A phenylalanine in a loop of the target, a DNA transformation protein from Gammaproteobacteria, lay at the heart of the binding site, with a pair of arginines on the adjoining strand. An 88-residue minibinder addressed this surface mainly through its third and fourth helices. All structures here were modelled, so every effect on binding is a prediction and not a measurement.

Target sequence: MLHSLNEVDFTERVLQLIPGADRVQLRRMFGGVGLFEHNAMFAIAVNDQLYLKADATTRTEFERRGLERFHYDTNDQSLTLDFYHAPAEVFRHNRDMALWVNRARAAAFRGKTNAANH

Starting binder sequence: SLKKSLKKLLKPIKEAKNDEEAANFFEKFLKKLKIKLKKKEKKGDGEAKTIKIILKPLKQLYKYFKKGELSIKELIDILEEIIESVED

Structure prediction before any mutation:
């Protein structure tokens, strides 16, 4: 459970902007909040930043924009996951939030489908 | 390799009959990882740094799973993400 409304202020704003927010489960992790749907994490909200799940199909879209990969720092090294900073336009235009979040959902779903088949 | 060791951990968790069994397998793996970290640190093995990086999030996942704040399917998804981030 999240302990503070201030810690969830940003996450609640994200949920207000994404389609199908009622299907999203929030779980604490990586110093922030993981956004899950159908038991797969498609986004991470941490330090007022949104990071979106990528995979081989979508990674180039983030990299072309110079969007940074998510790092969870421990000591003098960092854990890097296949999540990228959301482009700024997702907070300016509902259409852009929907596009990029649904892209992240699809990447998370593809990962589950591939794992299940093995 | 470390990635292979982590995949070996994941397999029993995926096949666990219930949350208690999954938690027991995960707890045992955490103990083995701590021992492996100490051995690798003494040898100056670069794998020690990788183990340190993943150990904290793994301990947090174990804690949340035991408290019922994370389902086994969600746990498996996060573990797979961490495993794939580890270099061969």
């Amino acid at each position: 459970m999240l302990h503070s409304l201030n810690e969830v202020d940003f996450t609640e704003r994200v949920l207000q902007l994404i389609p199908g927010a009622d299907r999203v489960q929030l779980r604490r992790m990586f110093g922030g909040v993981g956004l899950f749907e159908h038991n797969a994490m498609f986004a991470i909200a941490v330090n007022d930043q949104l990071y979106l799940k990528a995979d081989a199909t979508t990674r180039t879209e983030f990299e072309r924009r110079g969007l940074e990969r998510f790092h969870y720092d421990t000591n003098d090294q960092s854990l890097t996951l296949d999540f990228y900073h959301a482009p700024a336009e997702v907070f300016r235009h509902n259409r852009d939030m929907a596009l990029w979040v649904n892209r992240a959902r699809a990447a998370a779903f593809r990962g589950k489908t591939n794992a299940a088949n093995h | 390799s470390l990635k292979k060791s982590l995949k070996k951990l994941l397999k029993p968790i995926k096949e666990a009959k219930n949350d208690e069994e999954a938690a027991n397998f995960f707890e045992k793996f955490l103990k083995k990882l701590k021992i492996k970290l100490k051995k690798k640190e003494k040898k100056g093995d670069g794998e020690a740094k990788t183990i340190k990086i993943i150990l904290k999030p793994l301990k947090q996942l174990y804690k949340y799973f035991k408290k019922g704040e994370l389902s086994i399917k969600e746990l498996i998804d996060i573990l797979e993400e961490i495993i794939e981030s580890v270099e061969d």

## Round 1: L70Q

The binder's Leu70, in the loop between these helices, rested against target Arg27. The L70Q variant was predicted to bind far less avidly than the starting design. Glutamine kept that contact and hydrogen-bonded to the backbone of Arg28, but may have been a poorer partner for arginine's aliphatic stem.

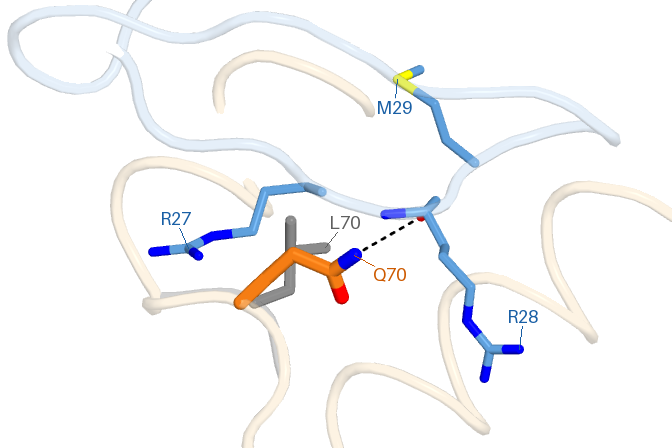
L70Q beside target Arg27, Arg28 and Met29, with the old side chain gray, the new one orange and the target's residues blue. Here and below, any dashes link polar atoms that lie close in one sampled model; the text goes by what most predictions agree on, which may be fewer bonds.

## Round 2: Q60M

Gln60, in the binder's third helix, only grazed target Phe30 and Tyr72. The forecast for Q60M was much worse binding. The variant could not be placed reliably on the target, a result that glutamine's faint contacts did not explain.

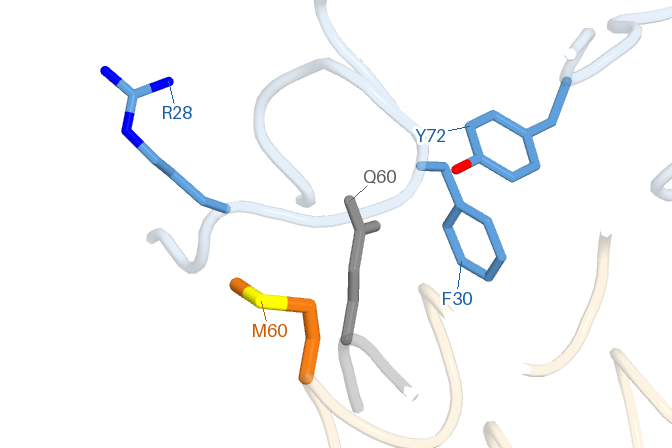
Q60M with target Arg28, Phe30 and Tyr72.

## Round 3: P57V and E74D

Binder Pro57, in the third helix, lay against target Phe30 and Tyr72; Glu74, in the fourth, touched Phe36 and formed a salt bridge with Arg27. With P57V and E74D, the target was expected to be held far more weakly. No dependable binding mode emerged. The shorter aspartate may have struggled to reach Arg27, but the mutations were not tested separately.

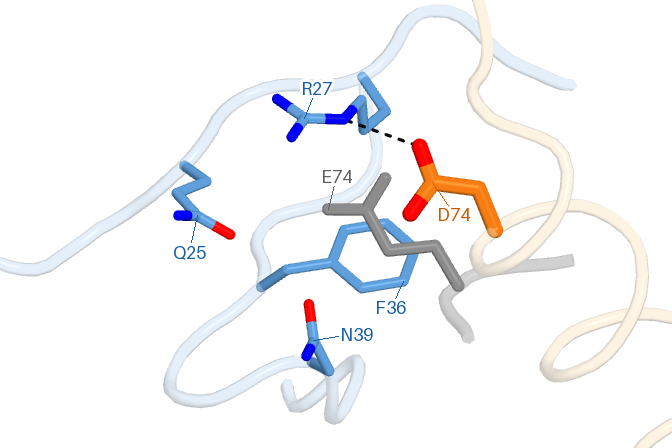
E74D with target Arg27, Phe36 and Asn39.

## Round 4: L70G and S71D

In the binder's loop, Leu70 leaned on target Arg27 and Ser71 brushed Asn39. Swapping in L70G and S71D left a much weaker predicted binder. Glycine nearly lost Arg27, aspartate still only brushed Asn39, and binder Asp77 lost its salt bridge to target Lys112. Removing leucine's bulk was a plausible cause, though the added charge could have contributed.

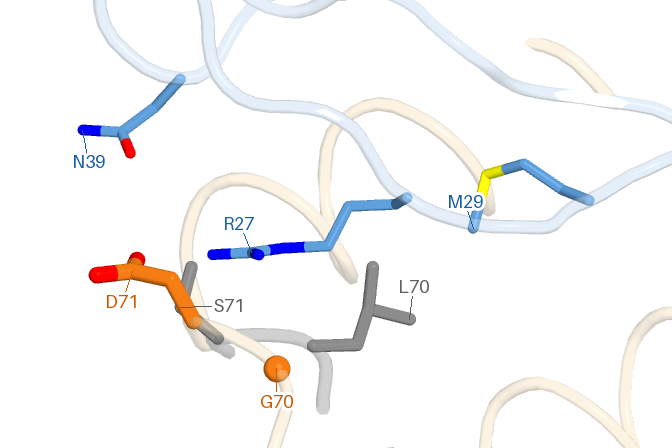
L70G and S71D with target Arg27, Met29 and Asn39.

## Round 5: Q60L and E69Q

Binder Gln60 skimmed target Phe30 and Tyr72, while Glu69, in the loop, formed a salt bridge with Arg28. Together, Q60L and E69Q made the design bind far worse in the model. Its position on the target became uncertain. Either neutralizing Glu69 or again making position 60 hydrophobic could have been responsible.

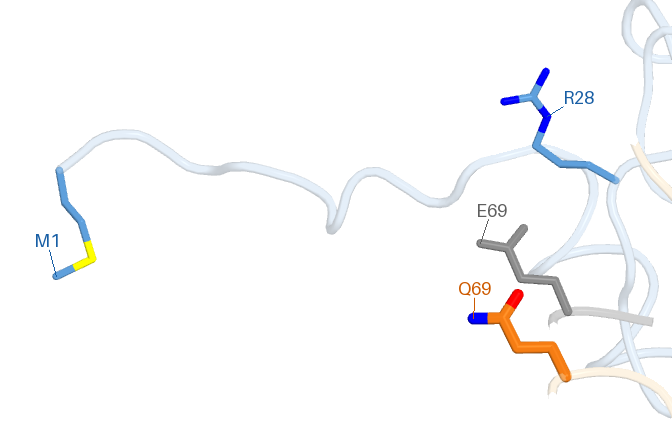
E69Q with target Met1 and Arg28.

## Round 6: K52Q

Lys52, in the binder's third helix, had no lasting contact with the target. The K52Q variant was predicted to bind about as well as the current lead, still the starting design. Glutamine found no partner either, so the charge seemed to matter little. The mutation was not retained.

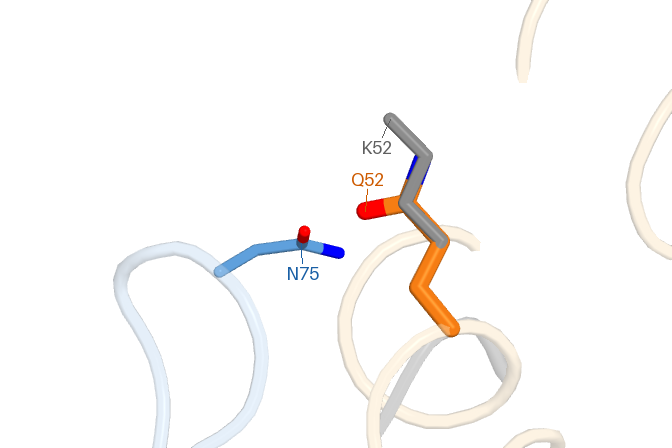
K52Q near target Asn75.

## Round 7: S71T and D77N

Binder Ser71 lightly touched target Asn39. Asp77, in the fourth helix, met Ala40, hydrogen-bonded to the backbone of Met41 and formed a salt bridge with Lys112. The computed verdict on S71T with D77N was better binding, and the variant became the current lead.

Thr71 grazed Arg27 and Asn39. Asn77 gave up Lys112 but kept Ala40 and the backbone hydrogen bond, and settled against Asn39. A neutral amide may suit close approach to the backbone because it sheds water more easily than a carboxylate, although neither mutation could be credited alone.

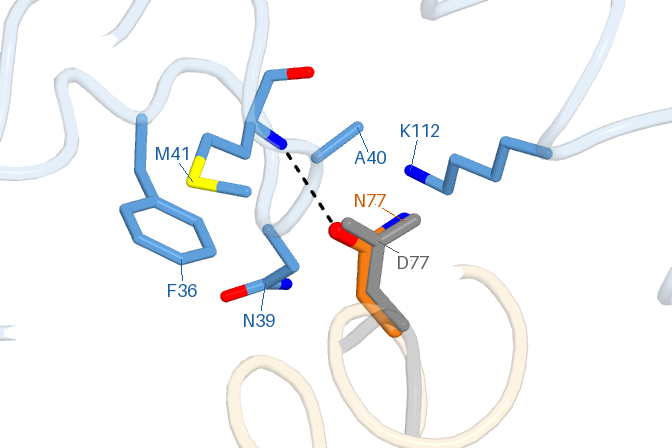
D77N with target Asn39, Ala40, Met41 and Lys112.

## Round 8: E80R and E81F

In the binder's fourth helix, Glu80 barely reached target Ala115, and Glu81 lay along Lys53 in a salt bridge. Adopting E80R and E81F was expected to loosen the hold on the target greatly. Arg80 met Ala115 and Phe81 contacted Met41, Lys53 and Phe83, but the salt bridges from Glu81 and Glu69 disappeared. The ring may have been too bulky, or the added positive charge unwelcome on a basic surface.

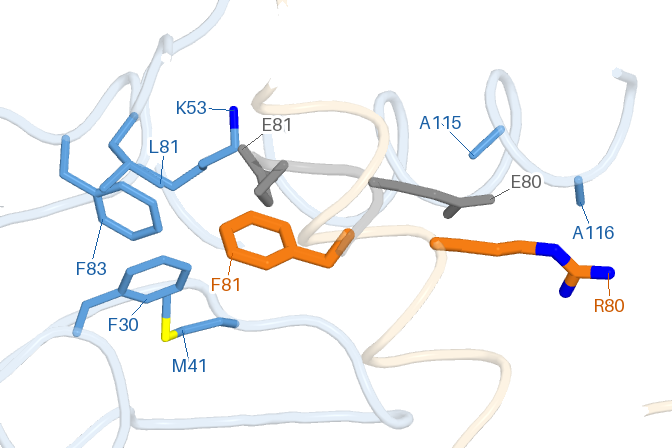
E80R and E81F with target Met41, Lys53, Phe83 and Ala115.

## Round 9: G46P

Gly46, in the binder's third helix, made no regular contact with the target. Introducing G46P left an equally good binder by prediction. Proline also stayed clear of the interface, which probably explained the indifference, and it was not carried forward.

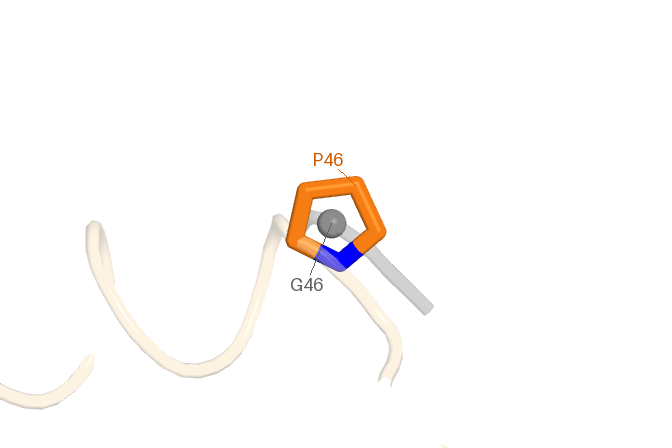
G46P, with no target residue close enough to be drawn.

## Round 10: P57I

In the current lead, binder Pro57 rested on target Tyr72 and Leu79. P57I made the design bind better in the model, and this variant became the current lead.

Isoleucine lay against Phe30 and Tyr72. Elsewhere, binder Lys14 gained a hydrogen bond to the backbone of Ala115, Lys52 reached Gln77 and Ile53 reached Thr74, while Ile78 lost Phe30. A larger hydrophobic side chain probably fitted the aromatic patch better. Relieving a proline within a helix may also have helped, though valine had not sufficed alongside E74D.

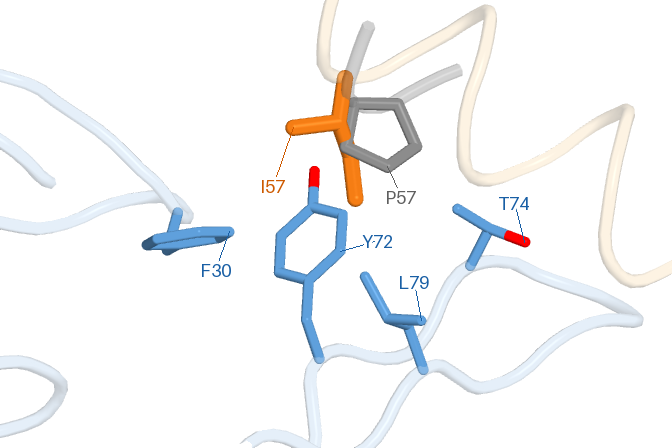
P57I with target Phe30, Tyr72, Thr74 and Leu79.

## Round 11: K49V and I78L

Binder Lys49, in the third helix, touched target Gln77, and Ile78, in the fourth, sat against Met29 and Phe36. The K49V and I78L variant was predicted to bind far less avidly than the current lead. Leu78 kept both partners and added Met41, but Val49, Lys52 and Ile53 all lost Gln77. That loosening may have been the cost, whichever mutation caused it.

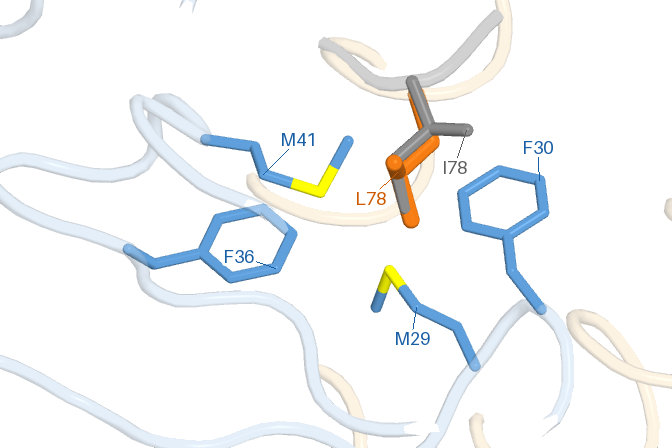
I78L with target Met29, Phe30, Phe36 and Met41.

## Round 12: E74G and E81D

Binder Glu74 paired with target Arg27 and touched Phe36; Glu81 paired with Lys53 and now touched Phe83. The outlook for E74G with E81D was much poorer binding. Gly74 merely skimmed Asn39, Asp81 kept only its salt bridge, and the binder shifted on the target. Both shortened side chains gave up packing, and losing the Arg27 anchor may have allowed the movement.

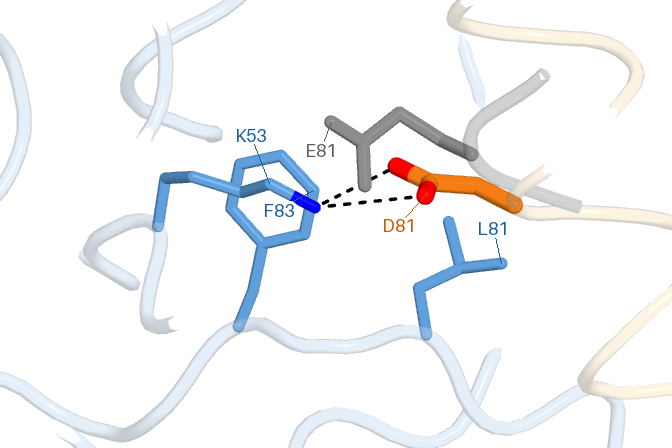
E81D with target Lys53, Leu81 and Phe83.

## Round 13: N77E

Binder Asn77 nestled against target Asn39 and Ala40 and hydrogen-bonded to the backbone of Met41. With N77E, the target was expected to be held far more weakly. The model found no convincing placement. Since the earlier aspartate had been accommodated, glutamate's extra length, perhaps compounded by its charge, was the likelier obstacle.

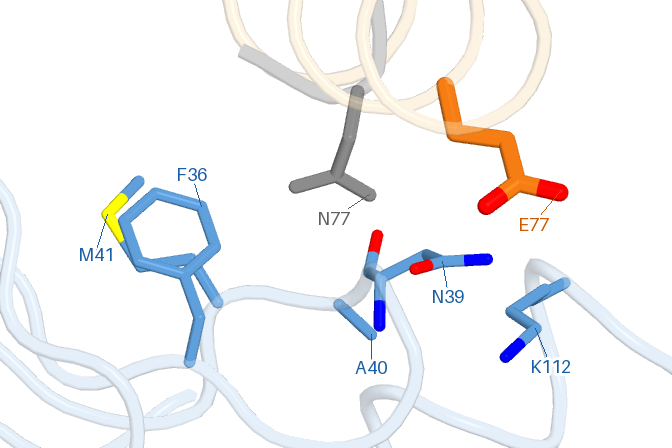
N77E with target Asn39, Ala40, Met41 and Lys112.

## Round 14: L70F and E81A

Binder Leu70 contacted target Arg27, and Glu81 engaged Lys53 and Phe83. Substituting L70F and E81A left a far weaker predicted binder. Phe70 spread across Arg27, Met29 and Phe36, whereas Ala81 only brushed Leu81. The ring may have crowded the site, or alanine left a gap; the pairing could not distinguish these.

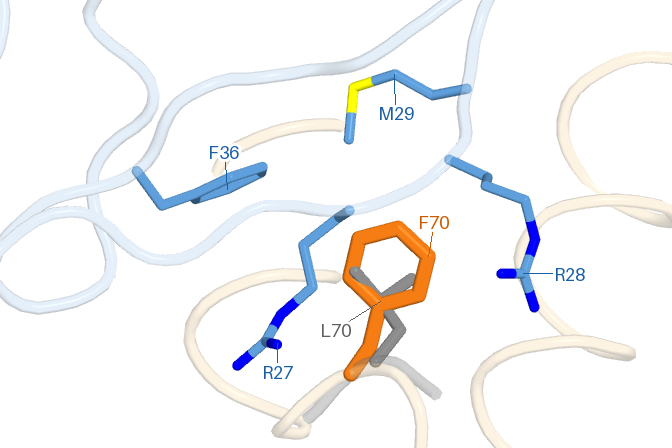
L70F with target Arg27, Arg28, Met29 and Phe36.

## Round 15: E69K

The binder's Glu69 formed a salt bridge with target Arg28. E69K made the design bind worse in the model. Lysine only grazed Arg27, and binder Ser85 lost its hydrogen bond to the backbone of Thr80. Reversing the charge beside the arginines presumably replaced attraction with repulsion.

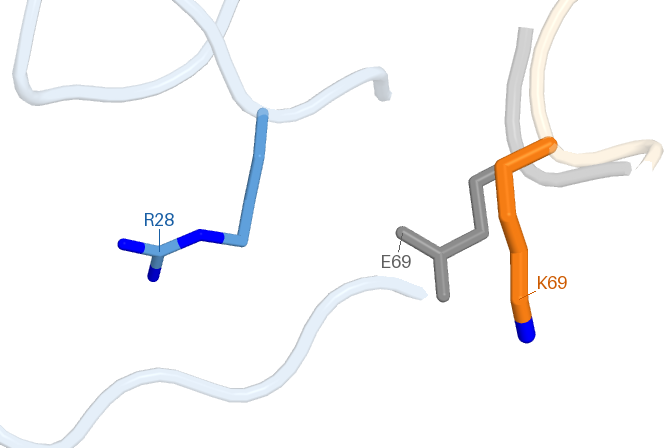
E69K with target Arg28.

## Round 16: E81I

Binder Glu81 lay against target Phe83 and formed a salt bridge with Lys53. The E81I variant was predicted to bind about as well as the current lead and was not adopted. Isoleucine contacted Met41 and Phe83, apparently offsetting the lost salt bridge with hydrophobic packing. Size may therefore have mattered more than charge, although phenylalanine, aspartate and alanine had each been tried only alongside another mutation.

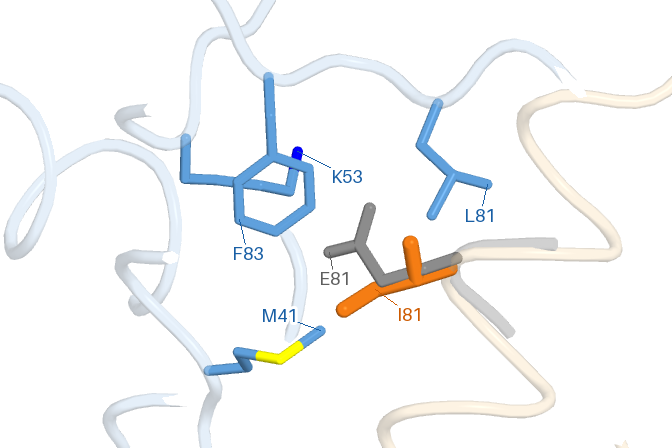
E81I with target Met41, Lys53 and Phe83.

## Round 17: I54M

Ile54, in the binder's third helix, scarcely touched target Leu79. The prediction for I54M was worse binding. Methionine came no more firmly into contact, while binder Ile53 lost Leu79, Lys52 lost Gln77 and Lys14 lost its hydrogen bond to Ala115. Despite a new contact between Lys49 and target Asp76, the mutation may have unsettled the helix indirectly.

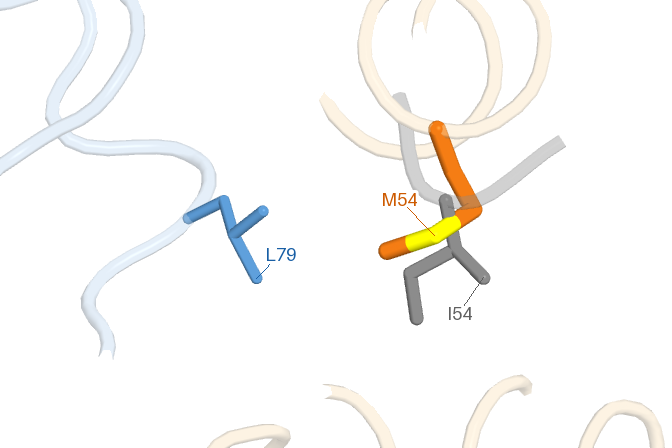
I54M with target Leu79.

## Round 18: I53M

Binder Ile53, in the third helix, lay among target Tyr72, Thr74, Gln77, Ser78 and Leu79. With I53M, the target was expected to be held about equally tightly. Methionine kept all these partners except Tyr72, suggesting that the patch accepted either hydrophobic shape. The current lead stood.

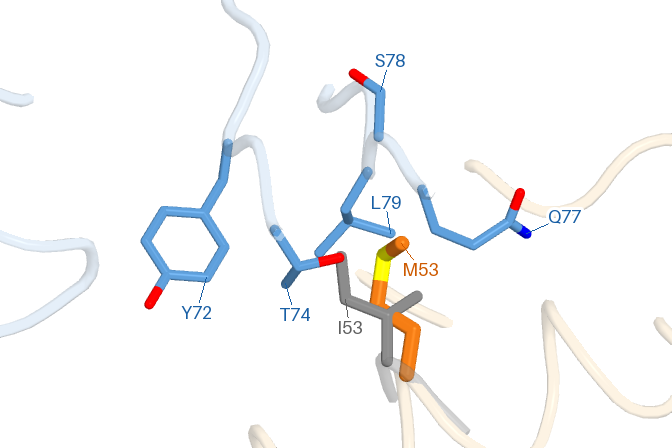
I53M with target Tyr72, Thr74, Gln77, Ser78 and Leu79.

## The resulting design and the target's preferences

The best design came from round 10 and carried P57I, S71T and D77N. It was predicted to bind far better than the starting design, with a confidently modelled interface.

Final binder sequence: SLKKSLKKLLKPIKEAKNDEEAANFFEKFLKKLKIKLKKKEKKGDGEAKTIKIILKILKQLYKYFKKGELTIKELINILEEIIESVED

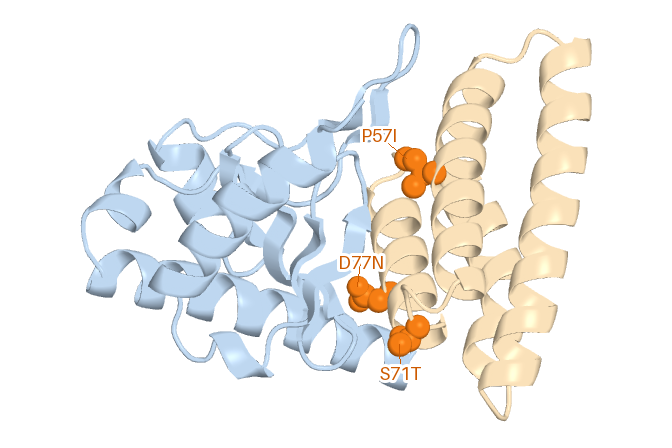
The whole final complex, with the target pale blue, the binder pale orange and side chains that differ from the start shown as orange spheres.

The predictions favored a hydrophobic center on the binder: isoleucine at 57 against target Phe30 and Tyr72, isoleucine or methionine at 53 beside Leu79, and the retained Ile78 against Met29 and Phe36. At the target's arginines, they favored glutamate at 69 for Arg28 and leucine at 70 for Arg27. Glu74 also paired with Arg27, though its support came only from double mutants. Position 77 did best with asparagine, introduced together with Thr71, bonding to the Met41 backbone. Position 81 accepted a medium-sized side chain, either glutamate facing Lys53 or isoleucine against Met41 and Phe83.

The predictions argued against lysine at 69, glutamine at 70, glutamate at 77 and methionine at 54 or 60, and more tentatively against shortening Glu74 or placing very small or aromatic residues at 70 and 81. Additional contacts alone did not ensure better predicted binding; side chains appeared to need the right size and charge for their patch of the target.